Substitutions in an antibody Fv against a GIY-YIG domain protein

The target is a GIY-YIG domain-containing protein from Paenibacillaceae.

Target sequence: MDSIQFHELFDDFGLVPSYDKPAVKAYCKEQRGKRGVYAMFDQNFQCLYVGCSIDLKGRLDDHLYCNKLKGHQGEVLFVGVRYVEELDVIERKYIRELNPKLNTFRYNY

Starting Fv, numbered sequentially along each chain: VH: EVQLVESGGGLVQPGGSLRLSCAASEITLSKYNMRWVRQAPGKGLEWVSDIRASGSIHYADSVKGRFSISRDNSKNTMYLQMSDLRAEDTAVYYCARGRRRGLPGMAVWGQGTTVTVSS VL: DIQMTQSPASLSASVGDRVTISCQASQDIFFFVNWYQHKPGRAPKLLIFDASILHTGVPSRFSGSGSGTHFTLTISSLQPEDIATYYCLQNANRLPTFGGGTKVEIK

All structures and binding effects described here were computed, not measured.

The first round combined heavy-chain R100Y/G102S with light-chain F32L and ranked lower than the starting design. Heavy-chain R100 had formed a salt bridge with target D11, which the uncharged tyrosine could not replace. The Fv also sat differently. Heavy-chain position 102 went from a backbone hydrogen bond with target H7 to contact with target V84 and E85, while light-chain position 32 moved from target F6 and F13 to E8 and L9. With the whole pose changed, no single substitution could be blamed.

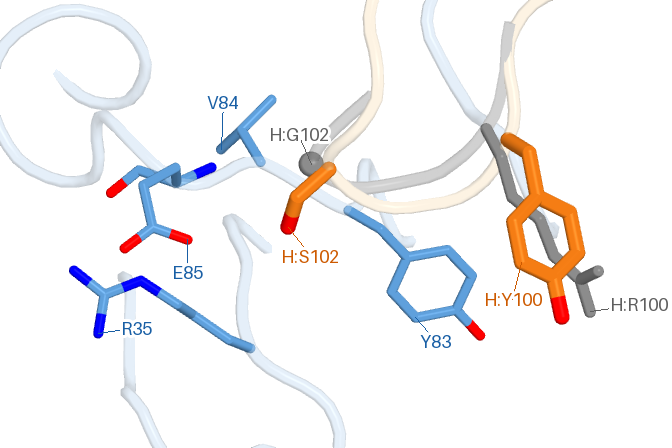
Heavy-chain G102S/R100Y near target R35, Y83, V84 and E85, with the old binder overlaid on the new pose, old side chains gray, new ones orange and target residues blue. Each close-up shows one of several predicted models, with close polar atoms joined by dashes; the text counts only contacts that most of the models share.

Round 2 made heavy-chain L103V and light-chain F32Y/N91R in the starting design, and the variant was predicted to bind far worse. It could not be placed reliably on the target. Heavy-chain L103 and light-chain N91 had only grazed the target, whereas light-chain F32 had rested against target F6 and F13. A hydroxyl and a charged arginine may have been unwelcome beside those nonpolar rings.

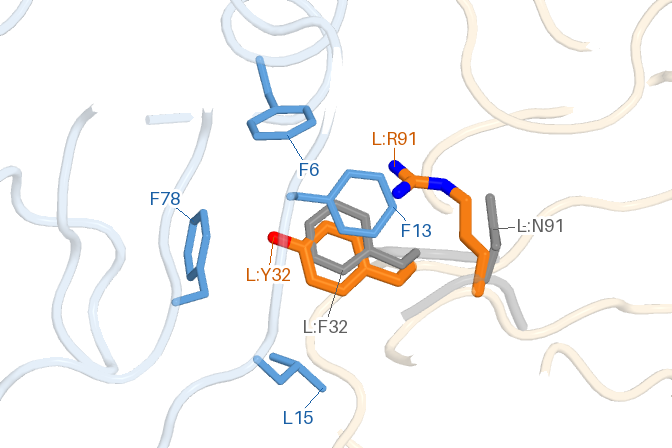
Light-chain F32Y/N91R overlaid on the earlier pose, with target F6, F13, L15 and F78.

Heavy-chain H58G with light-chain F32V/D50Q, in round 3, ranked far lower. Glycine removed the hydrogen bond from heavy-chain H58 to target E30, and valine made no lasting contact where light-chain F32 had reached the target's rings. Light-chain Q50 exchanged a backbone hydrogen bond with target S3 for a bond to target H7, apparently too little to offset two shortened side chains.

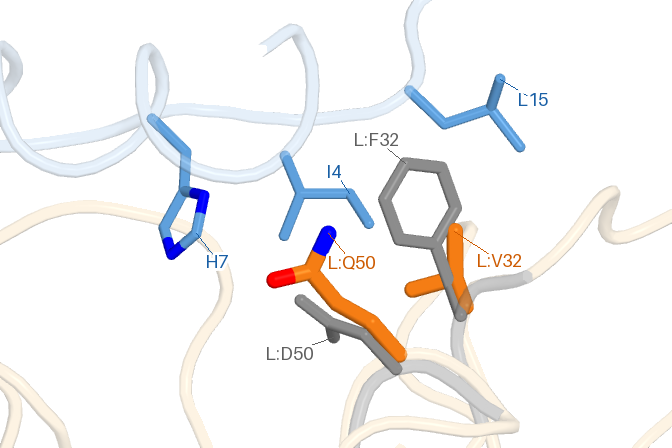
Light-chain D50Q/F32V near target I4, H7 and L15, with the old binder overlaid on the new pose.

Round 4 joined heavy-chain G102S to light-chain F49L/D50E and was expected to reduce affinity greatly. Light-chain E50 hydrogen-bonded to target S3 and H7, but the framework leucine at position 49 lost the phenylalanine's contact with that histidine. Heavy-chain S102 only brushed target H7, and neighboring R101 lost its hold on target D11. The new hydrogen bonds seemingly did not cover these losses.

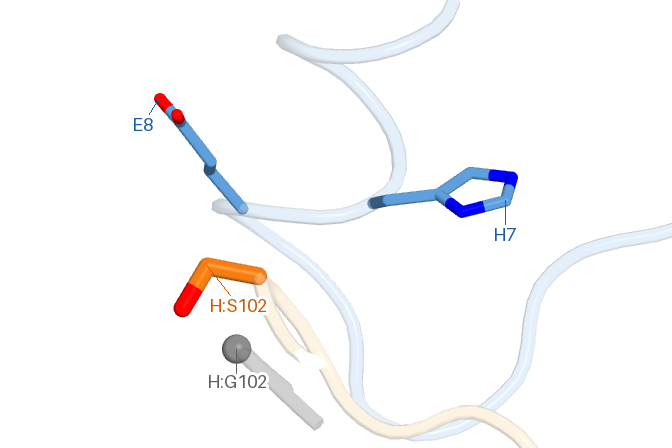
Heavy-chain G102S beside target H7 and E8.

In round 5, heavy-chain R100P/G102V with light-chain F31I ranked higher and became the running best. Locally, contacts were lost: heavy-chain P100 gave up the salt bridge to target D11, heavy-chain V102 lacked the backbone bond to target H7, and light-chain I31 kept target F45 but released D2, S3 and F6. Heavy-chain R52 also lost its salt bridge to target E30.

The gains lay elsewhere. In CDR-H2, heavy-chain S54 and S56 formed hydrogen bonds with target K34, and S54 settled against target Y83. Heavy-chain R101 now made a salt bridge to target D11 in place of its backbone bond. Proline and valine restrict backbone motion and may have held CDR-H3 in a useful shape, although none of the three substitutions was tested alone.

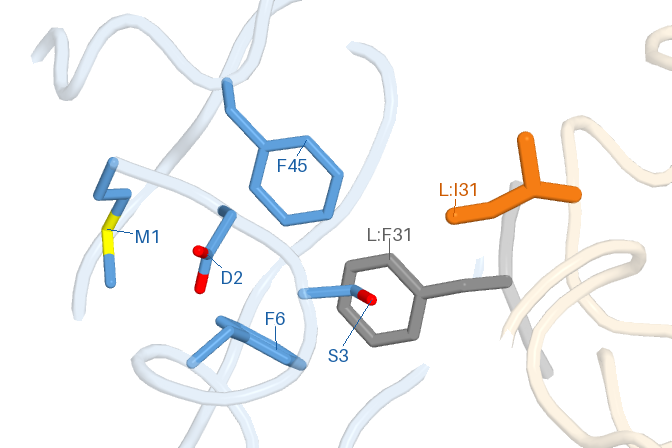
Light-chain F31I with target M1, D2, S3, F6 and F45.

Round 6 added light-chain F32L/F49L/A92Y to this new running best and ranked far worse, yielding no dependable model of the complex. Light-chain F32 had come to lie against target F13, L15 and F78, with light-chain A92 also touching L15. Leucine may have underfilled this hydrophobic patch while tyrosine crowded its edge. Light-chain F49 had made only slight contact with target I4.

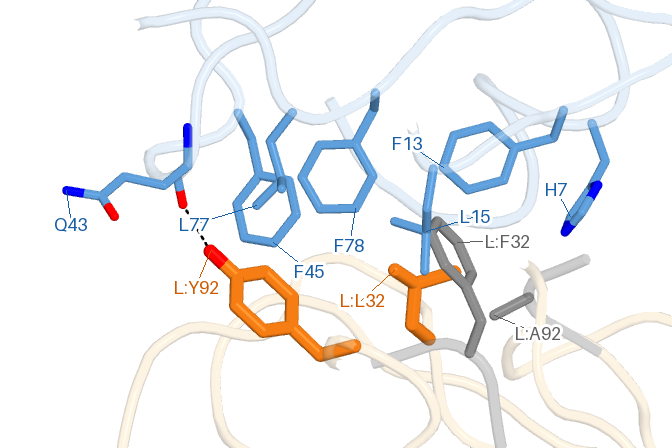
Light-chain F32L/A92Y with target H7, F13, L15, Q43, F45, L77 and F78.

Round 7 paired light-chain F32L/A92Y with heavy-chain R101E, giving what was expected to be a far weaker binder. Its placement was again uncertain. Heavy-chain R101 had stretched along target E8, L9, F10 and D11, pairing with the aspartate despite the nearby positive charge of target R82. Glutamate would face two acidic residues there, though the light-chain pair had already fared poorly without it.

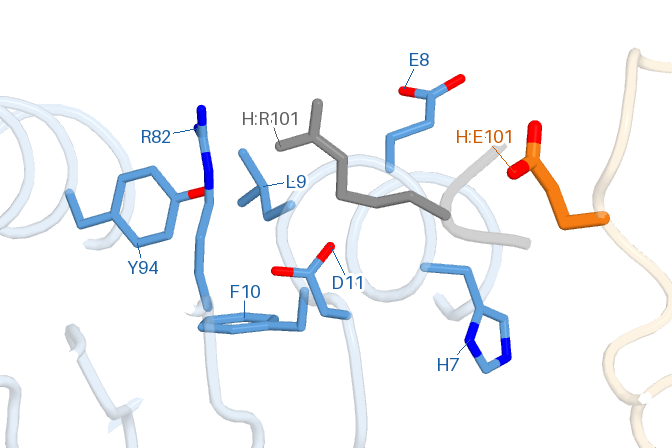
Heavy-chain R101E overlaid on the earlier pose, with target H7 through D11, R82 and Y94.

Heavy-chain S56D/R101E and light-chain D50S followed in round 8 and ranked far lower, with no trustworthy pose. Heavy-chain S56 had hydrogen-bonded to both target E30 and K34. A hydroxyl can donate and accept hydrogen bonds, whereas aspartate would suit the lysine but repel the glutamate. The variant also reversed the charge facing target D11 and shortened light-chain D50, which had bonded to target S3 and H7.

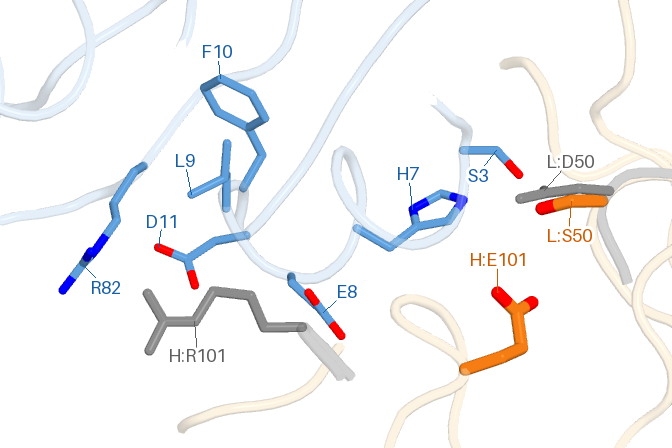
Heavy-chain R101E and light-chain D50S overlaid on the earlier pose, with target S3, H7 through D11 and R82.

For round 9, heavy-chain S56Y was combined with light-chain D28K/F30Y, and the design was predicted to bind much worse. Heavy-chain Y56 kept the bond to target K34 and reached D11 and Y83, but lost target E30. The hydrogen bonds of heavy-chain S54 and H58 vanished too, suggesting that the large ring disturbed CDR-H2. Light-chain Y30 bonded to the backbone of target Q43 but lost target F45 and F78, while light-chain position 28 stayed peripheral.

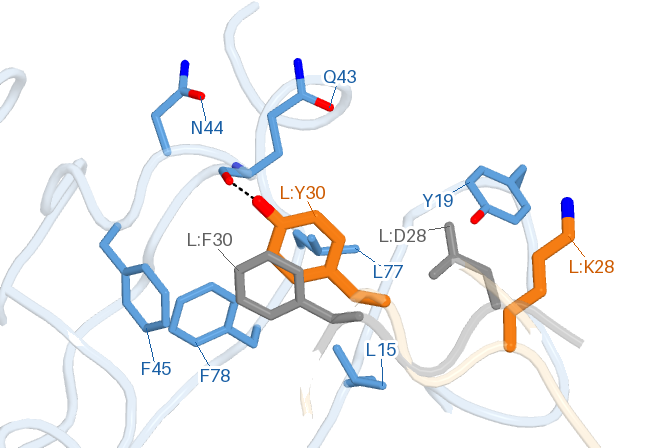
Light-chain F30Y/D28K with target L15, Y19, Q43, F45, L77 and F78.

Round 10, light-chain I29L/I53V/R94G, was expected to enhance affinity and was carried forward as the running best. L29 still only skimmed target L15, V53 kept the contact with target I4, and G94 gave up the arginine's contact with target E30. Meanwhile, light-chain F32 gained target F45 and light-chain A92 gained target F13. The substitutions may have let the light-chain loops sit more snugly on the hydrophobic patch, but their individual shares are unknown.

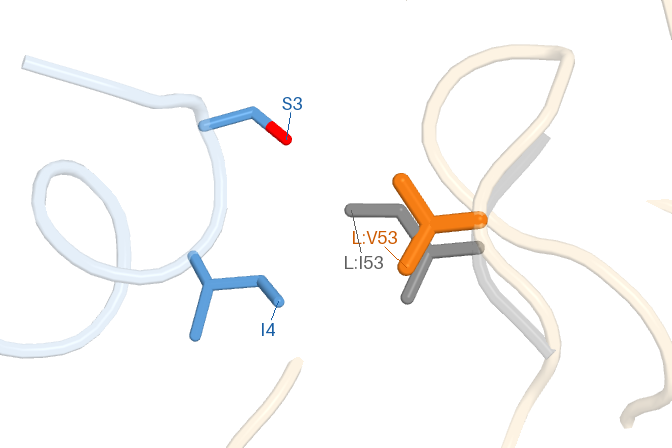
Light-chain I53V beside target S3 and I4.

Round 11 tested heavy-chain P104L with light-chain F30Y/N93R, which ranked below that new running best. The light chain gained contacts: Y30 bonded to the backbone of target Q43 while keeping its hydrophobic neighbors, and R93 formed a salt bridge with target D20. However, heavy-chain L104 loosened from target H7, heavy-chain R101 lost its salt bridge to target D11, and heavy-chain S56 lost its bond to target E30. Removing the proline may have unsettled CDR-H3.

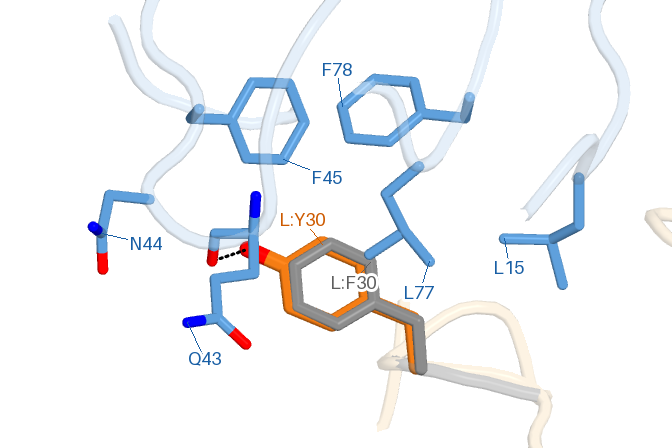
Light-chain F30Y with target L15, Q43, N44, F45, L77 and F78.

Heavy-chain P100G and light-chain L29N/F32R made up round 12 and were expected to reduce affinity sharply. No credible binding arrangement emerged. Arginine would bring a charge among target F13, L15, F45 and F78, which light-chain F32 had covered. Glycine may also have made CDR-H3 too flexible where heavy-chain P100 had leaned on target D11. Light-chain L29 had offered little direct contact to lose.

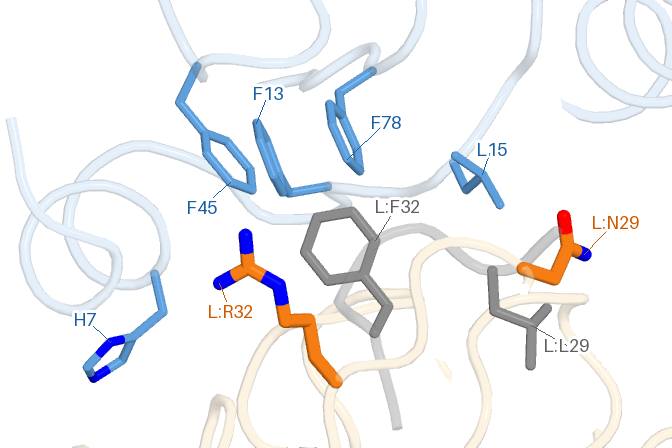
Light-chain F32R/L29N with target H7, F13, L15, F45 and F78.

In round 13, heavy-chain S56M/H58R with light-chain F32M ranked far worse. Heavy-chain positions 56 and 58 lost their hydrogen bonds, and the arginine made no salt bridge with target E30 despite its complementary charge. Light-chain M32 retained only target F13, suggesting that a flexible hydrophobic chain was a poor stand-in for a flat ring. Light-chain A92 also lost its backbone bond to target L15, although light-chain N93 gained a bond there.

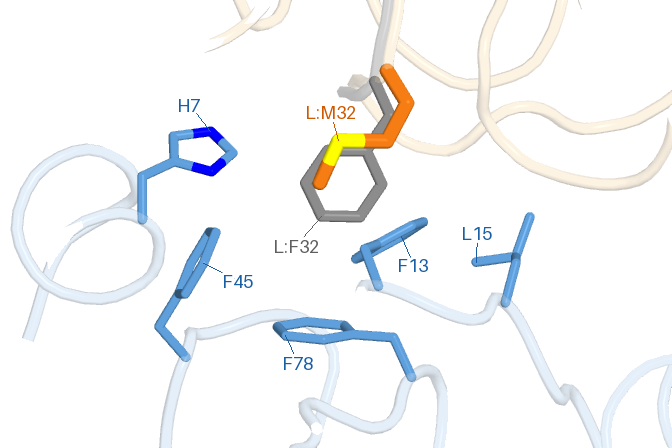
Light-chain F32M with target H7, F13, L15, F45 and F78.

Round 14 introduced heavy-chain R99K and light-chain L29F/D50G, and the result was expected to be a much weaker binder. The Fv adopted a different pose. Heavy-chain R99 and light-chain L29 had hardly engaged the target, so the clearest loss was the hydrogen bonding from light-chain D50 to target S3 and H7, which a glycine without a side chain did not reproduce. The contacts did not reveal what drove the shift.

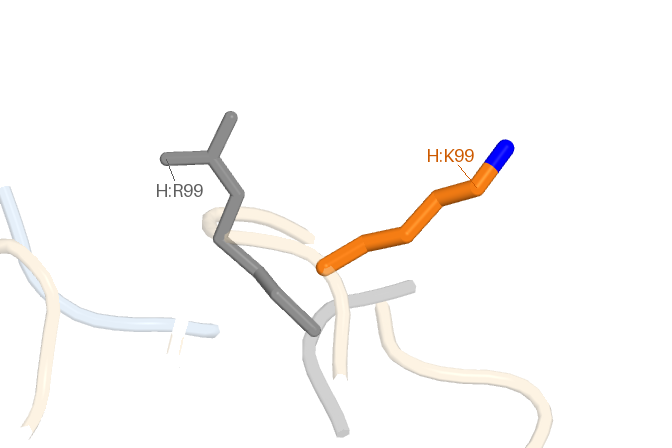
Heavy-chain R99K, with the old binder overlaid on the new pose and no target residue close enough to draw.

Round 15, heavy-chain R101Q with light-chain F32L/F49N, ranked far lower and could not be positioned with confidence. Glutamine can form hydrogen bonds but lacks the charge that heavy-chain R101 had offered target D11. The light chain simultaneously lost the ring covering the hydrophobic patch and the ring resting on target I4, so several causes were plausible.

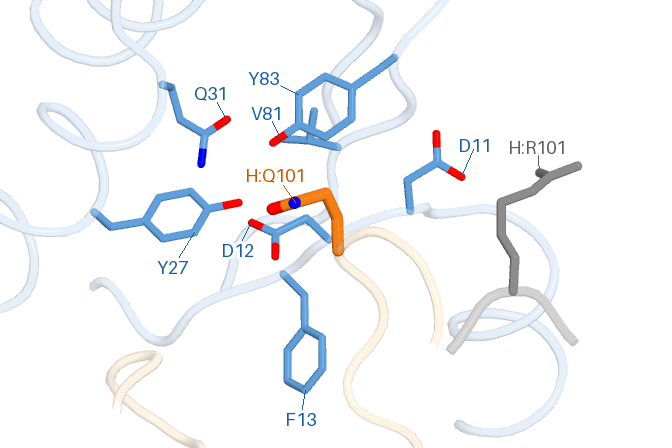
Heavy-chain R101Q overlaid on the earlier pose, with target D11, D12, F13, Y27, Q31, V81 and Y83.

Heavy-chain P100H plus light-chain A92M/N93H, in round 16, was predicted to bind far worse, and its pose remained unresolved. Light-chain A92 had nestled against target F13 and L15 and shared a backbone hydrogen bond with L15, a close approach that methionine might obstruct. Histidine also removed the proline's constraint on CDR-H3. Light-chain N93 had been only marginally involved.

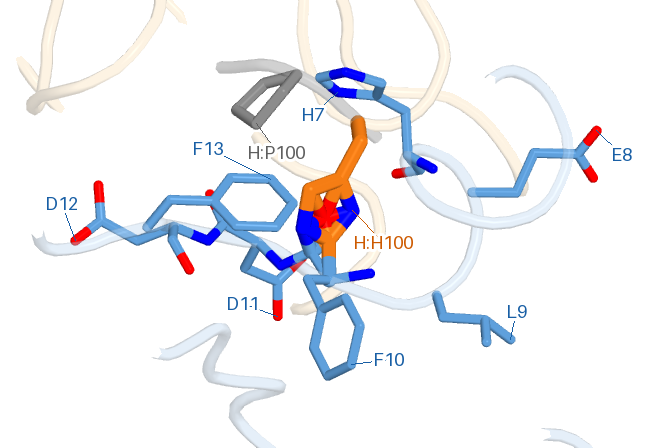
Heavy-chain P100H beside target H7 through F13.

Round 17 brought together heavy-chain R101F/L103I and light-chain A92V, and it ranked lower. Heavy-chain F101 merely brushed target H7, abandoning the arginine's salt bridge and broad contact, while heavy-chain position 103 remained out of play. Light-chain V92 touched target F13, G14 and L15 but lacked the alanine's backbone bond, and light-chain F32 lost target F45. A new bond from light-chain N93 to the target L15 backbone apparently did not compensate.

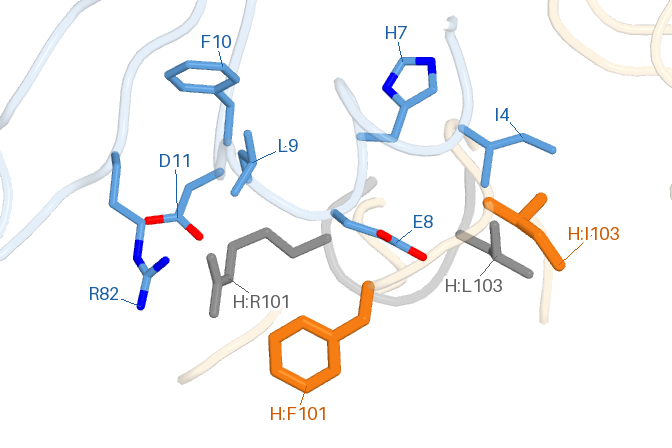
Heavy-chain R101F/L103I with target I4, H7 through D11 and R82.

In round 18, heavy-chain R101L with light-chain D28E/F32K was expected to weaken affinity greatly. The model found no convincing placement. Leucine could not pair with target D11, and lysine would put a charge into the hydrophobic patch, so both seemed mismatched to their surroundings. The longer light-chain E28 might also have disturbed the hydrogen bond that D28 had made to target Y19.

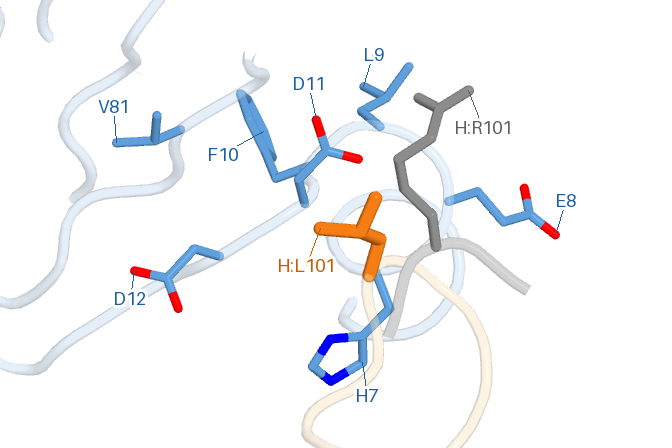
Heavy-chain R101L overlaid on the earlier pose, with target H7 through D12 and V81.

The best design overall came from round 10 and carried heavy-chain R100P/G102V and light-chain I29L/F31I/I53V/R94G. It was predicted to bind far better than the starting Fv, with a confidently modelled interface.

Final sequence: VH: EVQLVESGGGLVQPGGSLRLSCAASEITLSKYNMRWVRQAPGKGLEWVSDIRASGSIHYADSVKGRFSISRDNSKNTMYLQMSDLRAEDTAVYYCARGRPRVLPGMAVWGQGTTVTVSS VL: DIQMTQSPASLSASVGDRVTISCQASQDLFIFVNWYQHKPGRAPKLLIFDASVLHTGVPSRFSGSGSGTHFTLTISSLQPEDIATYYCLQNANGLPTFGGGTKVEIK

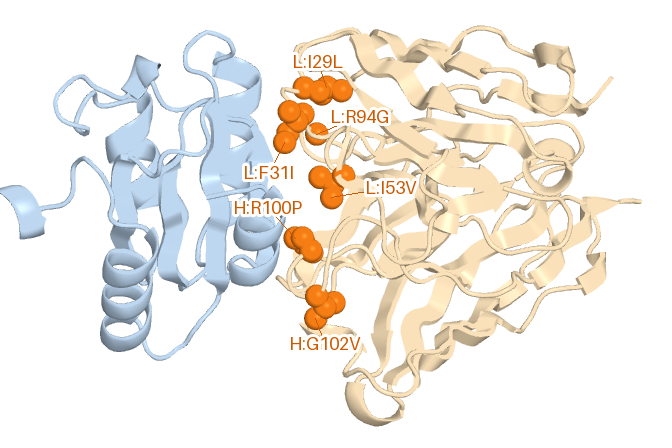
The final complex, with the target pale blue, the binder pale orange and side chains that differ from the start as orange spheres.

Against this target, the predictions favor phenylalanines at light-chain positions 30 and 32, together covering target F13, L15, F45, L77 and F78. Beside them, they favor a compact isoleucine at light-chain 31 and an alanine at light-chain 92, small enough for its backbone to bond with target L15. Along the target's N-terminal helix, light-chain F49 and V53 supply nonpolar contact with I4, and light-chain D50 supplies hydrogen bonds to S3 and H7.

On the heavy chain, the predictions favor a long, positive arginine at position 101 to lie along target E8 through D11, with prolines at 100 and 104 that probably steady the loop. Polar heavy-chain S54, S56 and H58 suit the charged target residues E30 and K34.

The predictions argue against replacing light-chain F32 or heavy-chain R101, enlarging heavy-chain S56 or light-chain A92, and adding peripheral polar contacts at the expense of central ones. Because substitutions always came in groups, these preferences are inferences, best supported at light-chain 32 and heavy-chain 101, where every variant carrying a replacement ranked lower.